Nanobody substitutions at the surface of RlmI

The target is the bacterial 23S rRNA (cytosine(1962)-C(5))-methyltransferase RlmI, possibly just one domain of it.

Target sequence: MQVTLARTIEVKQAWMAKDEAVIYFGYQNHKSLFQKLLREFKEHKDFKDGYRLVTSNLPIINIKLFDEFLVWRTSNKYKR

Starting nanobody, numbered sequentially rather than by an antibody scheme: EVQLVESGGGLVQAGGSLRLFCAASGFTSGYYVWAWLRQAPGKRREWVALIGRSGYTRYADSVKDRFTISRDNAKNTVSLQMNSLKPEDTAIYFCARFDPPGDDLWGQGTQVTVSS

The predicted pose of the binder on its target:
């Protein structure tokens, strides 16, 4: 059993092909929403480095940065 | 259908500690952002701590370095360790699960009261 007490976040440890990331984040039944989120992610000044094209047909996503993006997006729902 | 049930609230002296728990009673995946929020009397509900699928955490400035959010995906639980409690931490604490495609889920809330 492992208990993590530190707030250390290891950015860029894991990259995943887009099609794998859809499954990893649980959007296999919500692919159009995933594409919208991915567009926001790759166009955001703070997160865009988490999206890369290995070839024109193989986008890869930094999983830790995408997780941070989703948390950031959620926090903005309650800024008011 | 998923229900969230909080526990662990109560009365504690300033400087003390509490650990809150939130258990999901139905099927849930790990792709949600989970959160603890609180609402003090006469105040707006505010987020306190957030945790993502890969373990990224974020805290409100007022609780940073005193509170720790954790999740256990095998048990479908989220917890909040609250240390060095202050009277201004007195509030109803809510567990929430935020789902970008669908409706957010909320627990019923658990009262935390910190006496001076």
């Amino acid at each position: 059993m492992q208990v993590t007490l530190a707030r250390t976040i290891e950015v860029k440890q894991a990259w995943m092909a887009k099609d794998e990331a859809v499954i990893y984040f649980g959007y296999q039944n919500h692919k159009s929403l995933f594409q919208k989120l991915l567009r926001e992610f790759k166009e955001h000044k703070d997160f865009k480095d988490g999206y890369r094209l290995v070839t024109s047909n193989l986008p890869i996503i930094n999983i830790k940065l995408f997780d941070e993006f989703l948390v950031w997006r959620t926090s903005n729902k309650y800024k008011r | 259908e998923v229900q969230l049930v909080e526990s662990g609230g109560g009365l504690v002296q300033a400087g003390g500690s509490l650990r809150l728990f939130c258990a999901a009673s139905g099927f849930t995946s790990g792709y949600y952002v989970w959160a603890w929020l609180r609402q003090a009397p006469g105040k707006r509900r505010e987020w306190v701590a957030l945790i993502g699928r890969s373990g990224y955490t974020r805290y409100a400035d007022s609780v940073k370095d005193r509170f720790t959010i954790s999740r256990d995906n095998a048990k479908n639980t989220v917890s909040l360790q609250m240390n060095s409690l202050k009277p201004e931490d007195t509030a109803i604490y809510f567990c929430a699960r935020f789902d970008p495609p669908g409706d957010d889920l909320w627990g019923q809330g658990t009262q935390v009261t910190v006496s001076s």

All structures here are computed, and so is every verdict on whether binding rises, falls or holds; nothing is measured.

The first step substitutes R to Q at position 53, in the binder's CDR2, and the modelled interaction holds about level. R53 lies against target Y24 and hydrogen-bonds to its backbone. Glutamine loses that hold but keeps the main-chain bond to target D67, so the arginine side chain seems dispensable here. The starting design remains the reference, the best design so far, on which each step builds.

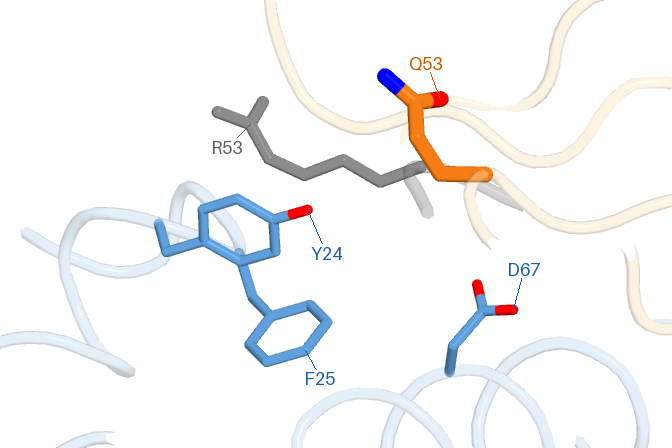
R to Q at position 53 near target Y24, F25 and D67, with the old side chain gray, the new one orange and target residues blue. These views use one predicted model apiece and draw its polar contacts as dashes; the text goes by what most predictions agree on, which may be fewer bonds.

Next come G to S at position 52 in CDR2 and D to E at position 104 in CDR3, with little change in predicted binding. Serine adds a hydrogen bond to target D67, while binder residues 53 and 54 lose their backbone bonds to it. Glutamate preserves the salt bridge to target K77 and adds a hydrogen bond to Y78. Gains and losses may cancel, and neither substitution is kept.

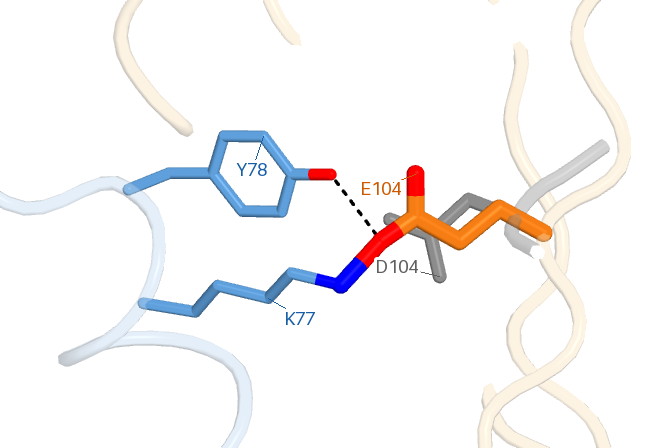
D to E at position 104, with target K77 and Y78.

Pairing V to I at position 33 in CDR1 with P to I at position 101 in CDR3 also ties with the reference in silico. The longer I33 reaches target L70 as well as V71 and T74, whereas I101 retains target Y27 and H30 but lets go of L33. This exchange of nonpolar contacts is not adopted.

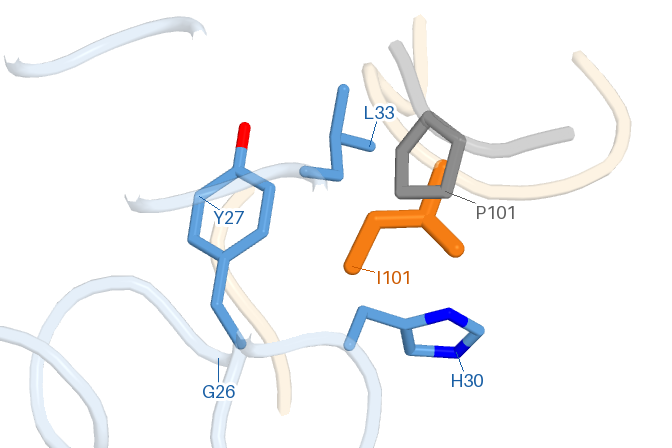
P to I at position 101, with target G26, Y27, H30 and L33.

With R to N at position 53, the modelled interaction is essentially unchanged, and the reference stands. Like glutamine, asparagine gives up target Y24 and keeps the bond to D67, which uses the binder's backbone and needs no long side chain.

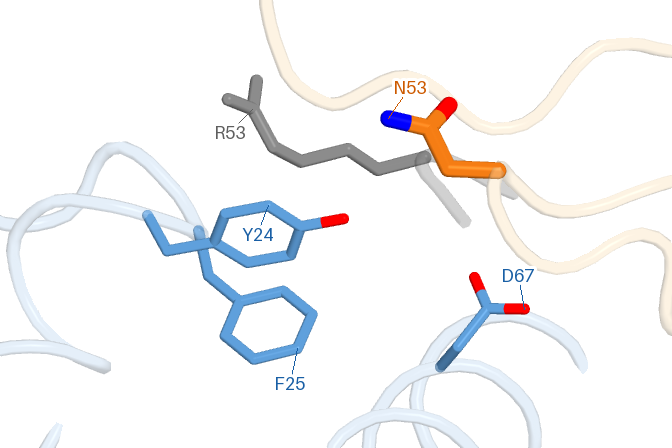
R to N at position 53, with target Y24, F25 and D67.

Substituting G to Q at position 52 makes the modelled interaction far weaker. The glycine only grazes target D67 and V71, and the variant cannot be placed reliably on the target. Since serine was tolerated, the likely explanation is that CDR2 sits too close to this helix to admit a long side chain. Glycine stays.

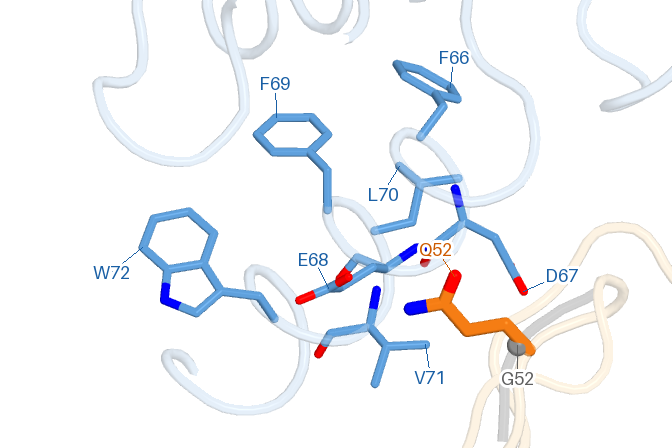
G to Q at position 52, laid onto the reference pose beside target residues F66 to W72.

R to I at position 58, in CDR2, leaves predicted binding about where it was. A hydrogen bond to target S75 gives way to a nonpolar contact with V71, apparently an even trade, and the reference is retained.

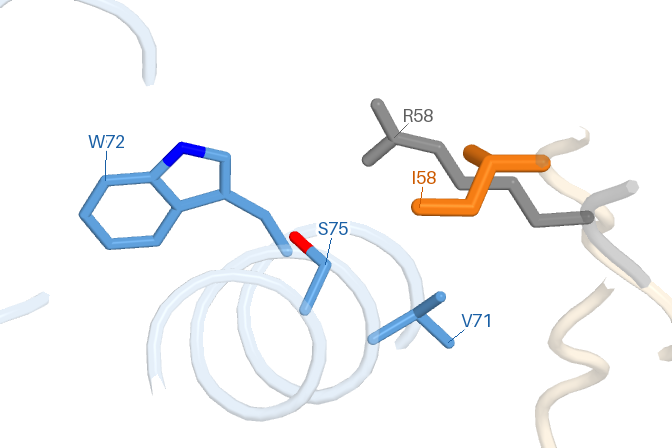
R to I at position 58, with target V71, W72 and S75.

The combination of S to H at position 54 in CDR2 and P to Q at position 100 in CDR3 outperforms the reference in silico. Histidine keeps serine's hydrogen bonds to target Y24 and D67, and its ring now rests against Y24 and I63. Q100, like the proline before it, only skims the target. The added ring contacts are a plausible cause, though neither substitution is tested alone. Both enter the new reference.

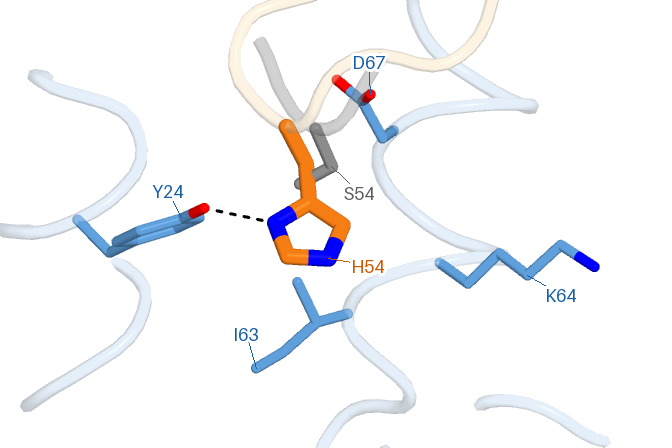
S to H at position 54, with target Y24, I63, K64 and D67.

G to Y at position 52 together with R to F at position 58 underperforms badly in silico and is dropped. R58 had touched target V71 and bonded to S75, but the variant has no dependable pose to compare. Crowding at position 52 would fit the glutamine result, leaving the effect of F58 unknown.

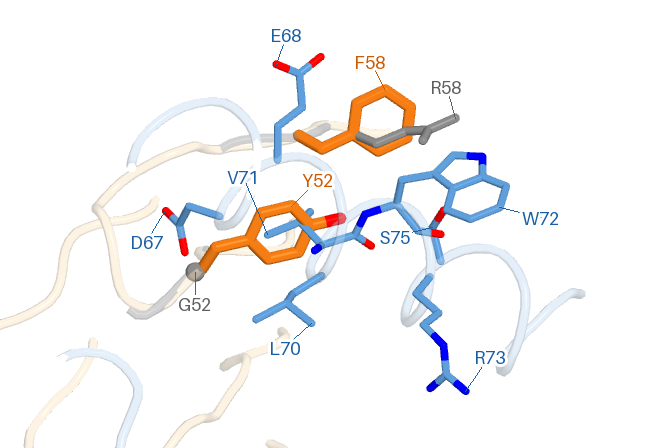
G to Y at position 52 and R to F at position 58, laid onto the reference pose near target D67, E68, V71 and S75.

After G to Q at position 30 in CDR1 and R to Y at position 53, the modelled interaction is much weaker, and the pair is discarded. No convincing binding mode emerges. G30 had only brushed target F25 and G26, and R53 had bonded to Y24 and D67. The loop may need glycine's flexibility, or the tyrosine may not fit; the contacts cannot tell us which.

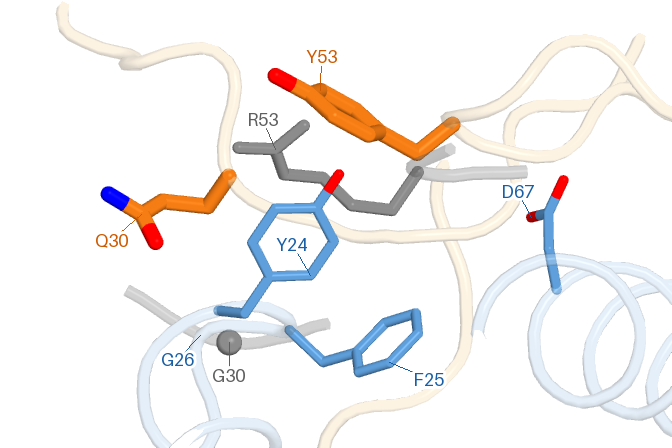
R to Y at position 53 and G to Q at position 30, with target Y24, F25, G26 and D67.

Y to F at position 56 in CDR2, with F to Y at position 98 in CDR3, performs on a par with the reference in silico and is not kept. F56 preserves the contacts with target D67, E68 and V71, suggesting that the hydroxyl contributes little. Y98 gains a hydrogen bond to target Y78, while binder Y31 loses its contacts with target F25, D67 and L70.

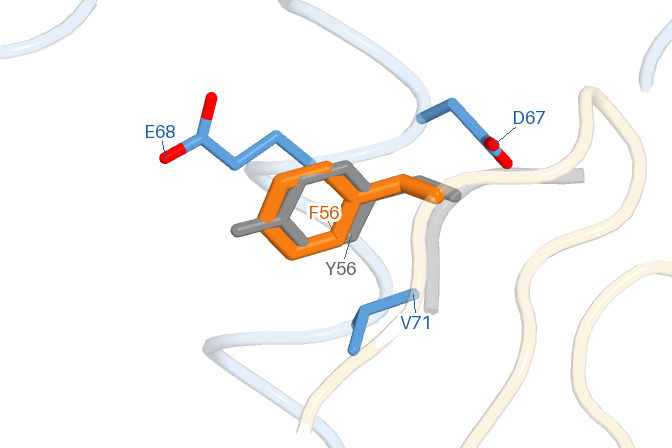
Y to F at position 56, with target D67, E68 and V71.

Predicted binding is likewise steady with G to N at position 55 and Y to R at position 56. Both CDR2 residues keep their backbone bonds to target D67. Arginine leaves V71 and lies along the acidic D67 and E68, but also approaches the target's positive K64, so attraction and repulsion may offset each other. The reference stays.

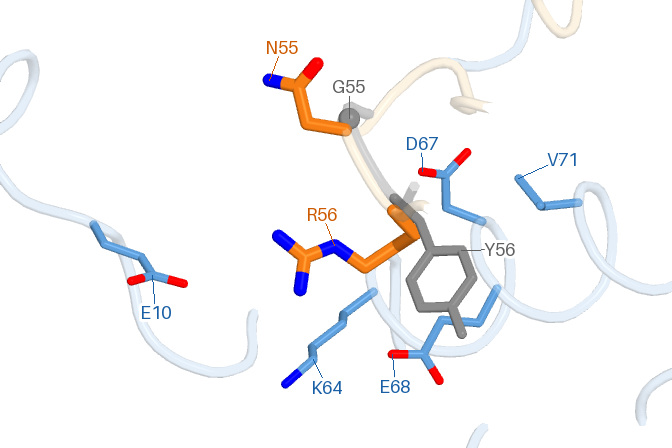
Y to R at position 56 and G to N at position 55, with target E10, K64, D67, E68 and V71.

Combining L to G at position 50 with G to M at position 52, both in CDR2, sharply weakens the modelled interaction and leaves its geometry uncertain. Glycine removes the leucine side chain that covered target V71 and S75, and methionine adds bulk where room seems scarce. Either could be responsible, and neither is kept.

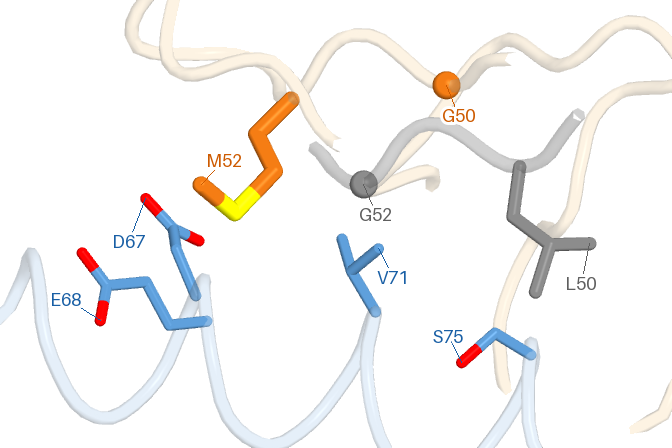
G to M at position 52 and L to G at position 50, with target D67, E68, V71 and S75.

G to L at position 30 plus R to H at position 58 falls far below the reference in silico and is set aside. Without a trustworthy pose, the fate of the R58 contacts with target V71 and S75 is unclear. Both replacements of binder G30 have now fared poorly, but so have both rings at position 58, always alongside another substitution.

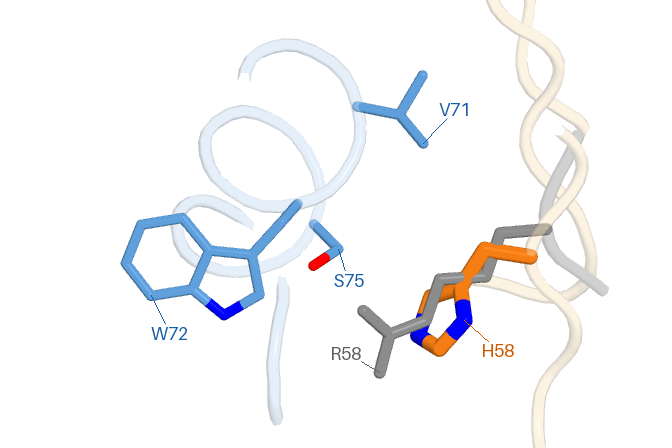
R to H at position 58, with target V71, W72 and S75.

With Y to R at position 32 in CDR1 and R to K at position 58, the modelled interaction gets much stronger. Y32 had no consistent contact, whereas arginine hydrogen-bonds to the backbone of target G26 and lies against Y27. Lysine keeps the V71 contact and S75 hydrogen bond and fits more closely against S75. A new grip on the target loop is an appealing explanation, but the credit belongs to the pair, which becomes the reference.

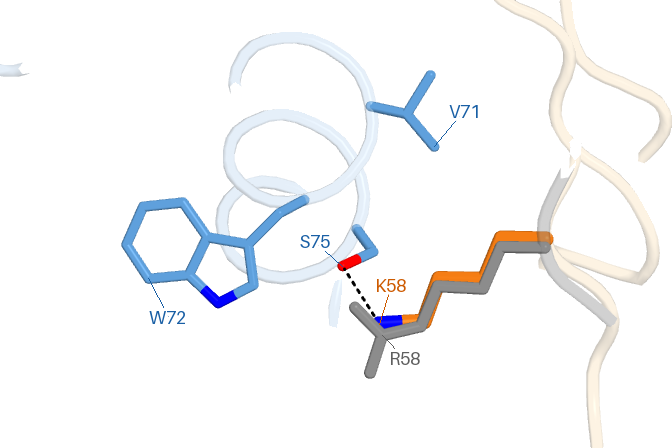
R to K at position 58, with target V71, W72 and S75.

R to K at position 53 with Y to G at position 56 underperforms in silico and is not carried forward. Lysine reproduces arginine's contacts with target Y24, F25 and D67. Glycine keeps only the backbone bond to D67, losing the side-chain contacts with D67, E68 and V71, which makes it the likelier cause.

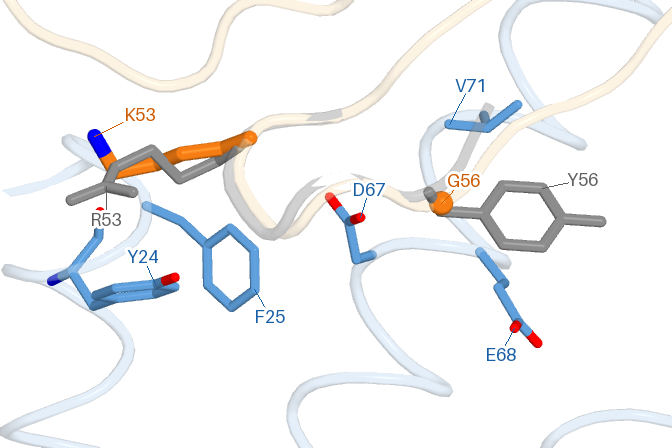
R to K at position 53 and Y to G at position 56, with target Y24, F25, D67, E68 and V71.

On its own, F to D at position 98 strengthens the modelled interaction. Phenylalanine leaned on target T74 and Y78; aspartate hydrogen-bonds to T74 and forms a salt bridge with K77, while binder A35 and D104 pick up contact with Y78. An acid apparently suits this spot beside a lysine better than either aromatic residue tried. D98 joins the reference.

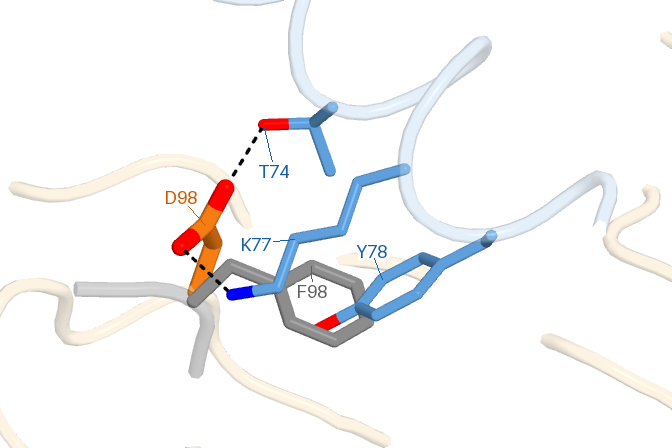
F to D at position 98, with target T74, K77 and Y78.

R to L at position 32 and Y to L at position 56 together make predicted binding far weaker, and both are rejected. L32 loses the hold on target G26 and Y27. L56 still touches target E68 and V71 but no longer bonds to D67, and binder R53 comes away from target Y24. The losses support a role for R32 without isolating it.

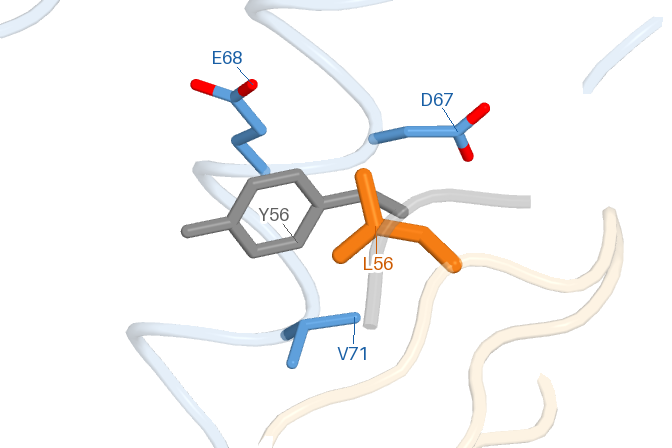
Y to L at position 56, with target D67, E68 and V71.

L to Y at position 50 with D to E at position 104 underperforms by a wide margin in silico, so the reference stands. Y50 loses target T74, E104 loses the K77 salt bridge and Y78 hydrogen bond, and binder framework residue W47 parts from target S75 and Y78. Because E104 was tolerated in an earlier background, the bulky tyrosine is the stronger suspect, although glutamate might also fit poorly now that D98 is present.

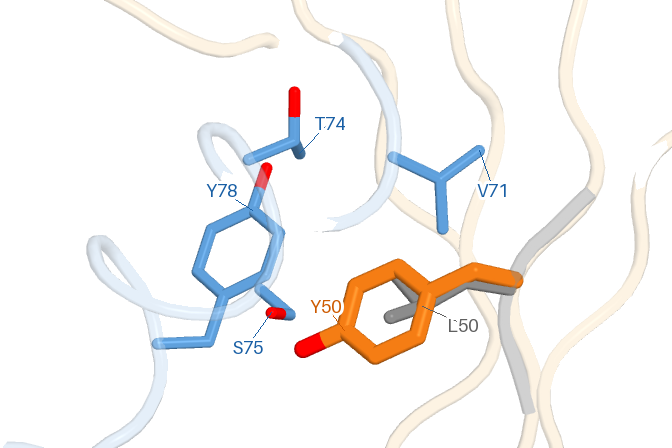
L to Y at position 50, with target V71, T74, S75 and Y78.

The best design overall carries R32, H54, K58, D98 and Q100. It far outperforms the starting nanobody in silico, and its interface is predicted with confidence.

Final sequence: EVQLVESGGGLVQAGGSLRLFCAASGFTSGYRVWAWLRQAPGKRREWVALIGRHGYTKYADSVKDRFTISRDNAKNTVSLQMNSLKPEDTAIYFCARDDQPGDDLWGQGTQVTVSS

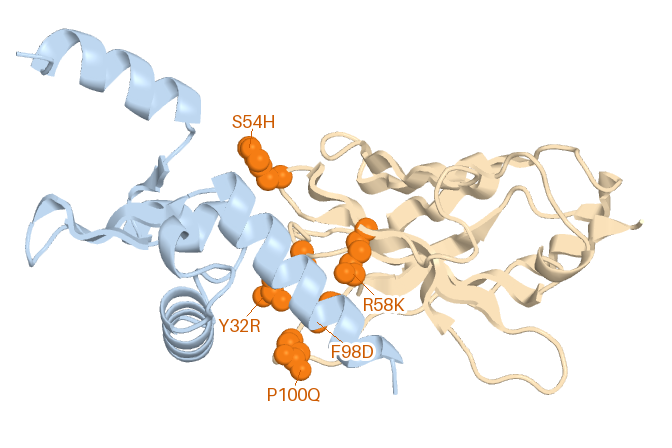
The whole final complex, with the target pale blue, the binder pale orange and side chains that differ from the start as orange spheres.

The predictions favor a binder that follows the target helix from I63 to Y78 and also holds the region from Y24 to Y27. Binder residues 53 to 56 offer backbone hydrogen bonds to target D67, with histidine at 54 against target Y24 and I63, and an aromatic ring or arginine at 56. Moderately sized nonpolar residues at binder positions 33 and 50, together with lysine at 58, cover target L70, V71, T74 and S75, while framework L37, W47 and W106 surround target Y78. Arginine at binder position 32 reaches the target loop, and aspartates at 98 and 104 pair with target K77.

The clearest thing to avoid is a side chain much larger than serine at binder position 52. On evidence from paired substitutions only, the predictions also discourage replacing binder G30 or R32, glycine or tyrosine at 50, glycine or leucine at 56, and rings at 53 or 58.